The starting design was a 113-residue nanobody (VHH) directed at a head decoration protein from Desulfovibrionaceae. Every structure described here was modelled, and every effect on binding was judged by computation rather than measured. Residues are numbered sequentially along each chain, not by an antibody scheme.

Target sequence: MNGVTTYEKTFVPFLGAHPPLMESVTIASSGAARDLMAGTVLAVVTASGKLKELAPGASDGSQTPTHILAEDCSVPASGDLVAVAYTHCEALDRGLVWPQGITAPQKAAAIAALRDAGIFVTLNQPA

Starting design: DVQLQASGGGSVQAGGSLRLSCVASQNVYDFFSLGWYRQVPGSQRERVALIVGDITVYAGSVEGRFTISRDNAKNSIYLQMNNLKPEDSAVYYCRALDRNEYWGQGTQVTVSS

Folding the sequences together gives this model.
Amino acid sequence: MNGVTTYEKTFVPFLGAHPPLMESVTIASSGAARDLMAGTVLAVVTASGKLKELAPGASDGSQTPTHILAEDCSVPASGDLVAVAYTHCEALDRGLVWPQGITAPQKAAAIAALRDAGIFVTLNQPA
Amino acid sequence: DVQLQASGGGSVQAGGSLRLSCVASQNVYDFFSLGWYRQVPGSQRERVALIVGDITVYAGSVEGRFTISRDNAKNSIYLQMNNLKPEDSAVYYCRALDRNEYWGQGTQVTVSS
């Protein structure tokens, strides 16, 4: 039984009752390799049309989220990465990966922006 | 338990073709994503091709030369590799993902100049 390796990943379903819509996207390289998890909140850089992690304080377009990453991926230091992302879905907040340091007002604004884009975030209740 | 069995590797001259096969122990349409990855010793495994739903994506280095496909009747995933180059030499692994990640045992591809 040792010829098959299974890696458990945290794969929180963020899908509601309706099937999601997905598309291929280009995630921009940043000069250093980085791993992104499924559920990462992504935004488009207006000038390039490429995606990166939501950056709430930015002014290049990446401060406004548009996509949710569909599957874990490794973005190389250069050359960009073609990946798959959701453009329309229902999502649980705790299944999403938000940028470190996002404030409550910034997160609320991002959730409103996702709703306008067709991604409906449902907030979980406190335990 | 999900089993993936990879095969079809071998040695070929540059410019040649190979078709890799990966047989799953269940219907391949039951997985969220299906993919082929490759690894040379000393390097990280790199994604070569991926199917998610009806969307396929490829590494830039293989775009236009490799085609990933699946066949529900045979519970199989394929990688058609055309115009092979020495830099395509690697162990190729098939992968299936649902709530868990499953890997085949690998099949060696060697491309000579």
């Amino acid at each position: 039984m040792n010829g098959v390796t299974t890696y458990e990943k945290t794969f929180v379903p963020f899908l509601g009752a309706h099937p999601p819509l997905m598309e291929s996207v280009t995630i921009a390289s940043s000069g250093a390799a980085r791993d992104l998890m499924a559920g990462t909140v992504l935004a488009v850089v207006t000038a390039s049309g490429k995606l990166k992690e939501l950056a709430p304080g930015a002014s290049d377009g990446s401060q406004t989220p548009t996509h949710i990453l569909a599957e874990d991926c490794s973005v190389p230091a250069s050359g960009d990465l073609v990946a798959v992302a959701y453009t329309h879905c229902e999502a649980l907040d705790r299944g999403l990966v938000w940028p470190q340091g996002i404030t409550a007002p910034q997160k609320a604004a991002a959730i409103a922006a996702l709703r306008d884009a067709g991604i409906f975030v449902t907030l979980n209740q406190p335990a | 338990d999900v089993q993936l069995q990879a095969s079809g590797g071998g040695s070929v001259q540059a410019g040649g073709s190979l078709r890799l096969s990966c047989v799953a122990s269940q219907n391949v349409y039951d997985f969220f994503s299906l993919g082929w990855y490759r690894q040379v010793p000393g390097s990280q495994r790199e994604r070569v091709a991926l199917i998610v739903g009806d969307i396929t994506v490829y590494a830039g280095s293989v775009e236009g030369r490799f085609t990933i496909s699946r066949d529900n009747a045979k519970n199989s995933i394929y990688l058609q590799m055309n115009n092979l180059k020495p830099e395509d030499s690697a162990v190729y692994y098939c992968r299936a993902l649902d709530r868990n990640e499953y890997w085949g045992q690998g099949t060696q591809v060697t491309v000579s100049s």

The nanobody sat across strands and neighbouring loops of the target. Its CDR2 residues Val52, Ile55 and Val57 covered a largely hydrophobic patch formed by target Met22, Val82 and Val84, while framework Arg47 hydrogen-bonded to the Val82 backbone. Binder Ser33 and Phe32 (CDR1), Leu50 (CDR2), and Arg95 and Leu97 (CDR3) gathered at the loops around target Phe11 and Glu71. This design served as the first running best.

Trial 1 combined F32D and V57Y. Phe32 had rested against target Phe11 and Ala70, and Val57 against Val82 and Val84. The predicted call was reduced binding. No reliable pose emerged; a carboxylate probably suited the nonpolar surroundings of position 32 poorly, though the larger tyrosine may also have interfered.

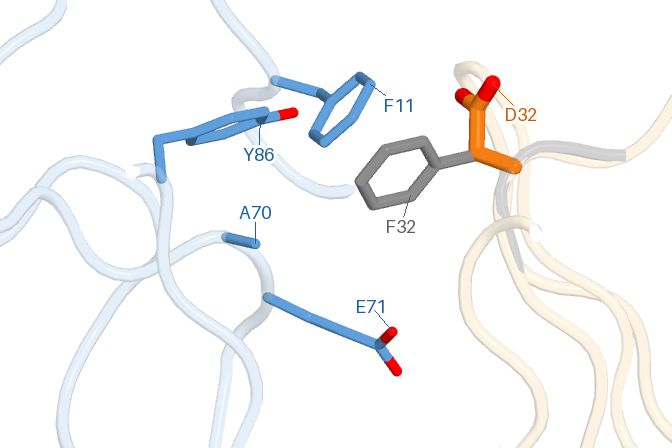
F32D, overlaid on the earlier pose near target Phe11 and Ala70, with the old side chain gray, the new one orange and target residues blue. These views use one predicted model apiece and draw its polar contacts as dashes; only those that persist from model to model count as bonds in the text.

Trial 2 made L50R, V52H, I55R and N100R. Leu50 had lain against target Glu71, Val52 and Ile55 had shared Met22 and Val84, and Asn100 had lacked a steady partner. This binder was expected to bind less avidly than the running best. Its placement became uncertain, plausibly because three hydrophobic contact residues had turned polar or charged.

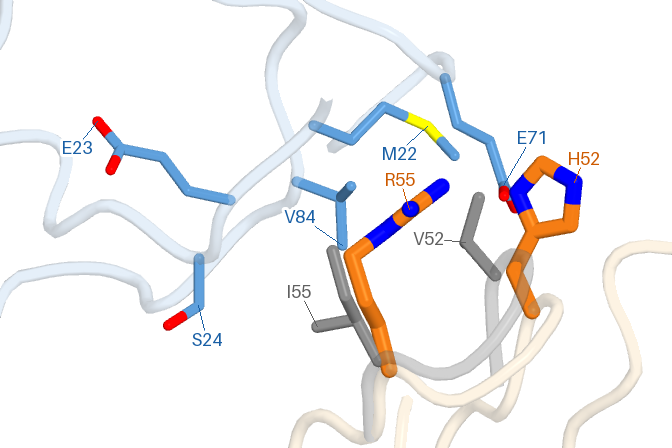
V52H and I55R, overlaid on the earlier pose near target Met22, Glu23 and Val84.

Trial 3 altered CDR3 with R95K, D98E, N100Q and E101R. Arg95 had formed a salt bridge with target Glu71, Asp98 had grazed Phe11, and the other two had made no lasting contact. Predicted binding improved greatly, and all four mutations were carried forward.

The pose shifted. Lys95 bridged both target Glu71 and Asp72, while Arg101 paired with Asp72, lay against Phe11 and hydrogen-bonded to the Lys9 backbone. Glu98 and Gln100 touched only lightly. Binder Val52 gained Ala70 and Tyr86, Phe32 left Ala70 for Leu15, and Leu97 moved from Glu71 to Phe11. Replacing a negative charge with a positive one near two acidic residues was a likely benefit, although no mutation was tested alone.

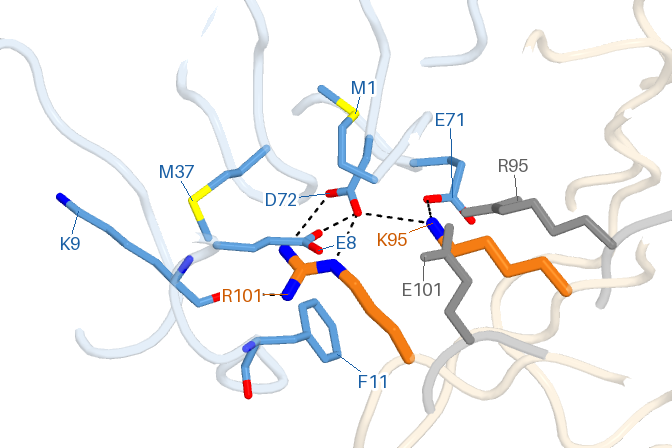
E101R and R95K beside target Lys9, Phe11, Glu71 and Asp72.

Trial 4 introduced V52L, D54R, L97F and R101G. Val52 had nestled among target Met22, Ala70, Val84 and Tyr86, Leu97 had met Phe11, and Arg101 had engaged Lys9, Phe11 and Asp72; Asp54 had no regular partner. The computed verdict was a large loss of binding, with no dependable pose. Glycine could not supply arginine's salt bridge, and the larger residues at 52 and 97 may have fitted badly.

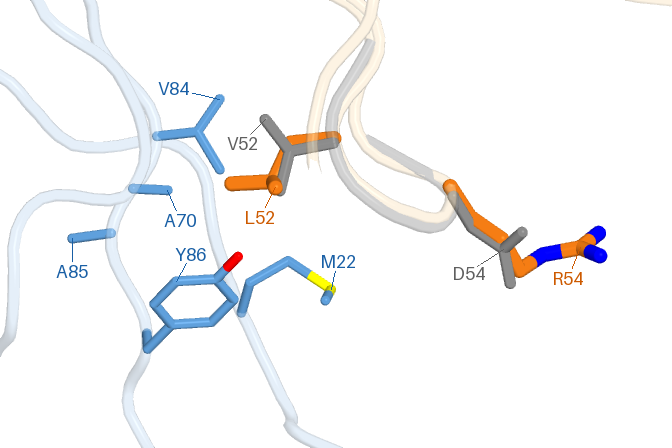
V52L and D54R, overlaid on the earlier pose near target Met22, Val84 and Tyr86.

Trial 5 brought L50Y, V52Y, L97Q and E98D. The leucines had contacted target Glu71 and Phe11 respectively, Val52 had occupied its hydrophobic site, and Glu98 had brushed Phe11 and Pro13. The variant was predicted to bind far less avidly than the running best. The complex was poorly defined, perhaps because two tyrosines demanded more room than CDR2 had.

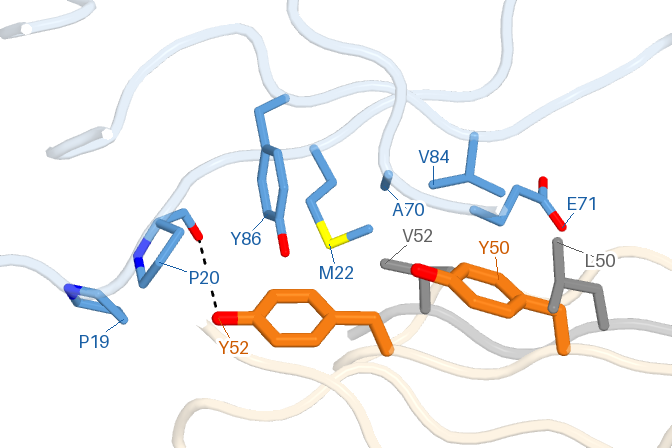
V52Y and L50Y near target Met22, Glu71 and Tyr86.

Trial 6 comprised S33K, L50W, D54Y and R99S. Ser33 had hydrogen-bonded to target Glu71, which Leu50 also touched; Asp54 had been free, and Arg99 had skimmed Phe11 and Pro13. Modelled binding deteriorated sharply, leaving no convincing pose. Lysine could in principle pair with Glu71, but it and tryptophan may have overcrowded that residue.

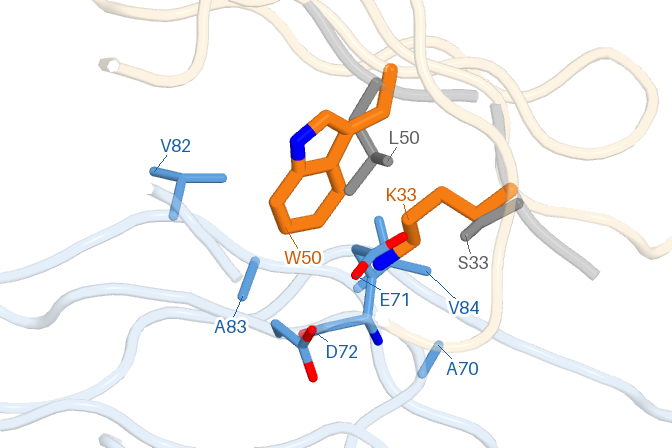
S33K and L50W, overlaid on the earlier pose around target Glu71.

Trial 7 paired F32L with L97V. Phe32 had leaned on target Leu15, and Leu97 on Phe11. The prediction was weaker binding. Val97 still reached Phe11, but Leu32 only grazed Leu15. Binder Val52 also lost Ala70 and Tyr86, and Arg101 lost its hydrogen bond to Lys9. The two smaller side chains apparently seated the nanobody less snugly, even though both were hydrophobic.

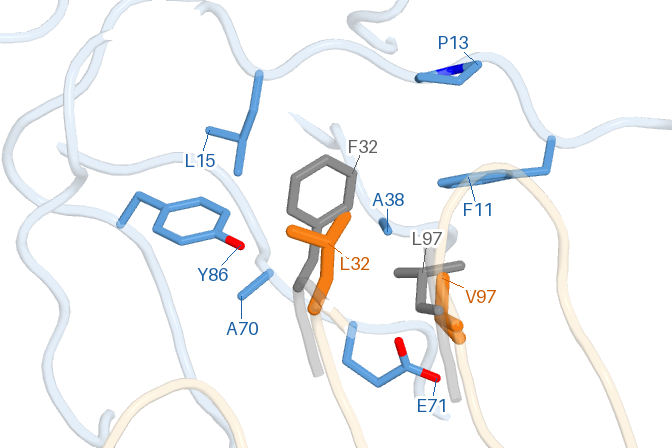
L97V and F32L beside target Phe11 and Leu15.

Trial 8 applied V52Y, G53D, Q100D and R101I. Val52 and Arg101 had each held several target residues, whereas Gly53 had just reached Met22, and Gln100 just reached Thr10 and Phe11. Far less avid binding than the running best was expected, and no pose could be trusted. Removing arginine while adding two carboxylates probably spoiled the charge match with this acidic site.

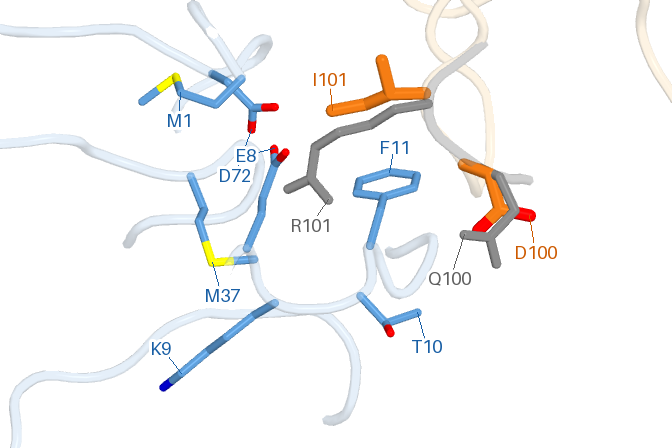
R101I and Q100D, overlaid on the earlier pose near target Thr10, Phe11 and Asp72.

Trial 9 made K95A and L97P. Lys95 had bridged target Glu71 and Asp72, and Leu97 had covered Phe11. Predicted binding fell steeply, and the docking became unsettled. Alanine could make neither salt bridge, and proline may have distorted the CDR3 backbone.

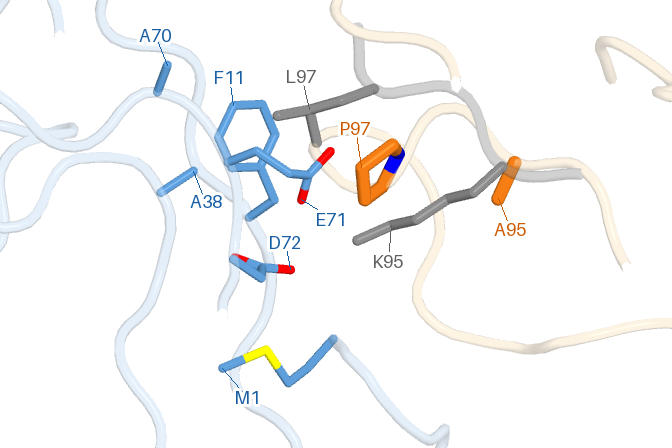
L97P and K95A, overlaid on the earlier pose near target Phe11, Glu71 and Asp72.

Trial 10 joined L97I to Q100Y. Leu97 had pressed on target Phe11, while Gln100 had lightly touched Thr10 and Phe11. The computational call was much reduced binding, without a credible pose. The contacts offered no clear explanation for so large an effect.

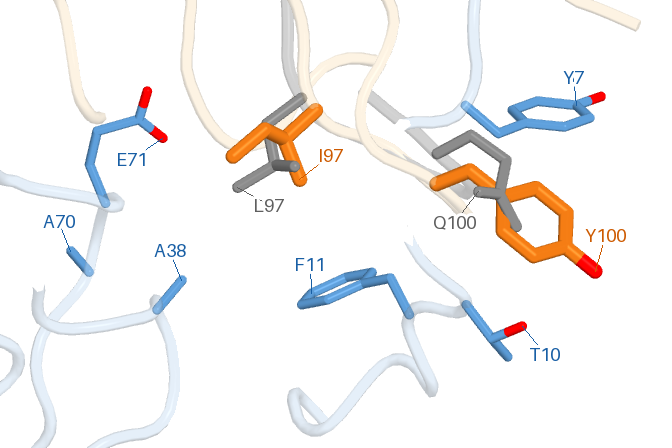
L97I and Q100Y near target Thr10 and Phe11.

Trial 11 combined F32W and S33K. Phe32 had contacted target Leu15, and Ser33 had hydrogen-bonded to Glu71. This binder was expected to bind far less avidly than the running best, and it could not be placed reliably. S33K had also appeared in trial 6, suggesting that a long side chain fitted poorly there, but tryptophan's role remained unresolved.

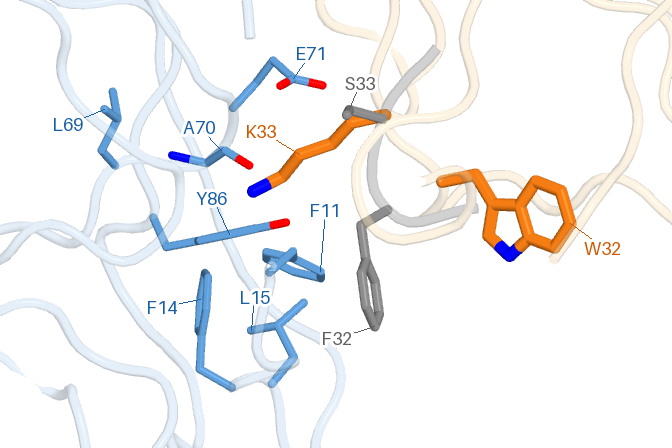
S33K and F32W, overlaid on the earlier pose near target Leu15 and Glu71.

Trial 12 combined F32W and E98Y. Phe32 had lain against target Leu15, and Glu98 at the fringe of Phe11 and Pro13. Predicted binding improved, and both mutations entered the running best.

Trp32 spread across target Phe11, Pro13, Phe14 and Leu15, and binder Leu97 regained Glu71. Tyr98 remained peripheral. The broad indole ring seemed the likelier contributor, covering more of this hydrophobic loop than phenylalanine had, though its effect was not isolated. The result also cast further suspicion on S33K in trial 11.

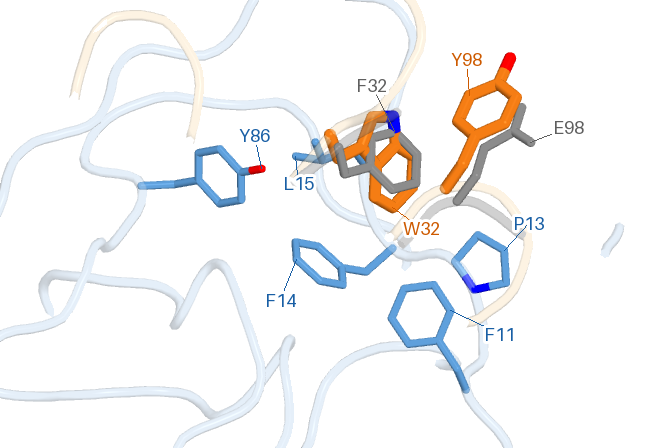
F32W and E98Y beside target Phe11, Pro13, Phe14 and Leu15.

Trial 13 introduced L50Q, V52I, Y98E and R99F. Leu50 had met target Glu71, Val52 had sat by Met22 and Val84, and Tyr98 and Arg99 had brushed Phe11 and Pro13. The predicted call was a large drop in binding, with no firm pose. Glutamate had been compatible with position 98 earlier, so the other three mutations were likelier causes.

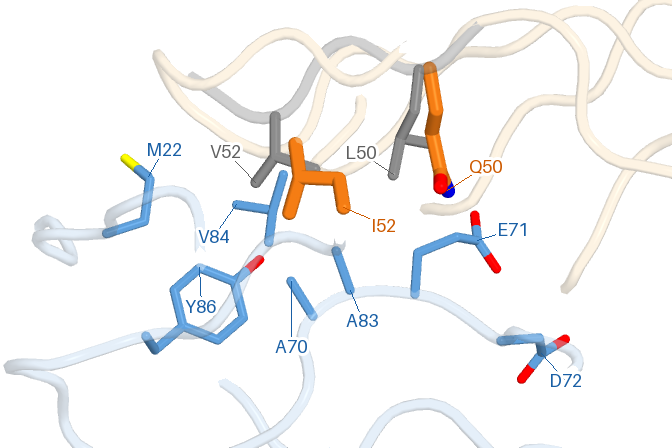
V52I and L50Q, overlaid on the earlier pose near target Met22, Glu71 and Val84.

Trial 14 made L50M and R101K. Leu50 had flanked target Glu71, and Arg101 had contacted Phe11, Asp72 and the Lys9 backbone. Binding was expected to be far less avid than that of the running best, and the pose was indeterminate. Lysine kept the charge but lacked the flat guanidinium group that can engage several partners; methionine could equally have disturbed the packing.

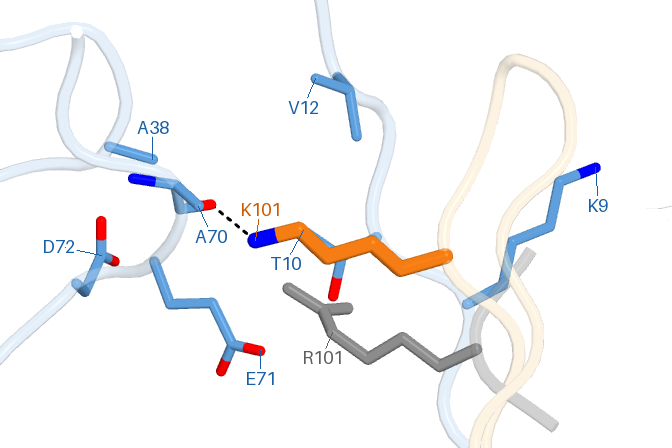
R101K near target Lys9 and Asp72.

Trial 15 comprised S33G, V52G, G53D and L97T. Ser33 and Leu97 had both touched target Glu71, Leu97 also Phe11, and Val52 and Gly53 had adjoined Met22. Computed binding deteriorated greatly, and no clear arrangement remained. The glycines removed a hydrogen-bonding group and a hydrophobic anchor, probably leaving too little to hold the interface.

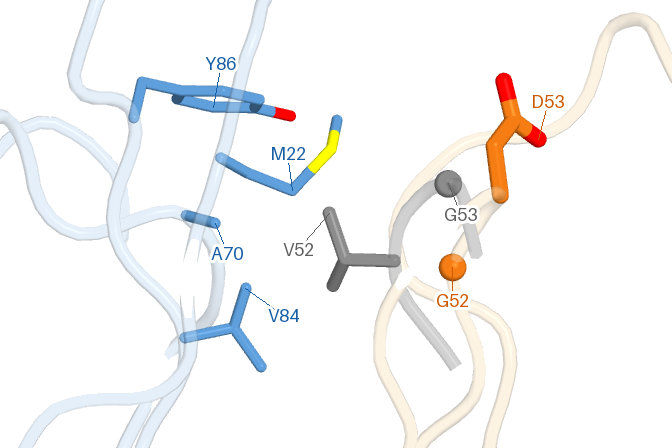
V52G and G53D, overlaid on the earlier pose near target Met22, Val84 and Tyr86.

Trial 16 paired V52F with R101W. Val52 had fitted among target Met22, Ala70, Val84 and Tyr86, and Arg101 had paired with Asp72. The prediction was much weaker binding, with no trustworthy pose. Phenylalanine may have overfilled the valine's site, while tryptophan offered Asp72 no countercharge.

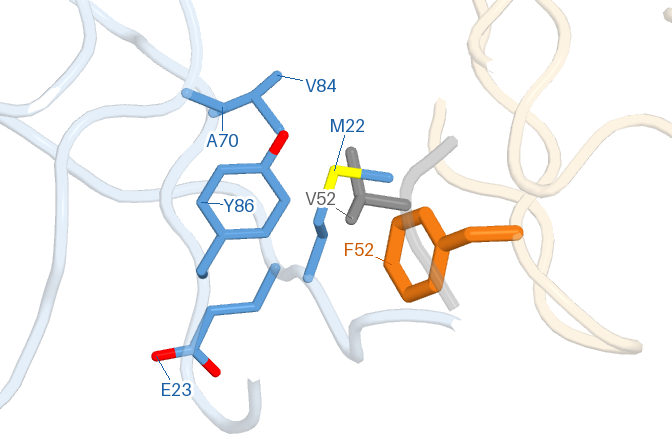
V52F among target Met22, Ala70, Val84 and Tyr86.

Trial 17 applied W32Q, V52Y, L97I and Y98H. Trp32 had covered the target loop from Phe11 to Leu15, Val52 its hydrophobic site, and Leu97 both Phe11 and Glu71; Tyr98 had been marginal. The variant was expected to bind far less avidly than the running best, and its position was unresolved. Losing the indole surface and enlarging residue 52 were both plausible causes.

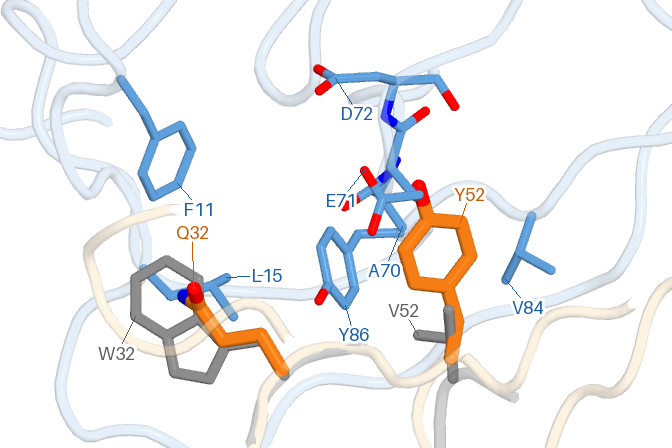
V52Y and W32Q, overlaid on the earlier pose near target Phe11, Leu15 and Tyr86.

The overall best was the design from trial 12, carrying F32W, R95K, D98Y, N100Q and E101R relative to the start. Its interface was modelled with confidence, and its predicted binding was far better than the starting design's.

Final design: DVQLQASGGGSVQAGGSLRLSCVASQNVYDFWSLGWYRQVPGSQRERVALIVGDITVYAGSVEGRFTISRDNAKNSIYLQMNNLKPEDSAVYYCKALYRQRYWGQGTQVTVSS

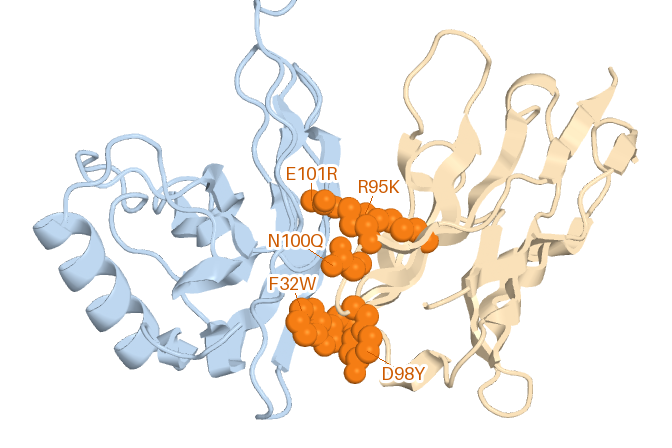
The final complex, with the target pale blue, the binder pale orange and side chains that differ from the start shown as orange spheres.

For this target, the predictions favored positive charge set between two hydrophobic contacts. Binder Lys95 and Arg101 matched target Glu71 and Asp72, while a small Ser33, together with Leu50 and Leu97, enclosed Glu71. A large aromatic residue at binder position 32, best of all tryptophan, covered the Phe11 to Leu15 loop. Aliphatic Val52, Ile55 and Val57 covered the strand patch around target Met22 and Val84, with binder Arg47 holding the Val82 backbone. Binder positions 98 to 100 made only light contact.

The predictions disfavored polar or charged residues on the hydrophobic patches, lysine at position 33, and removal of the positive charge at 95 or 101. Every variant that replaced Leu50, Val52, Leu97 or Arg101 fared worse, even with a similar side chain. Because mutations always came in groups, these preferences remained inferences rather than single-residue rules.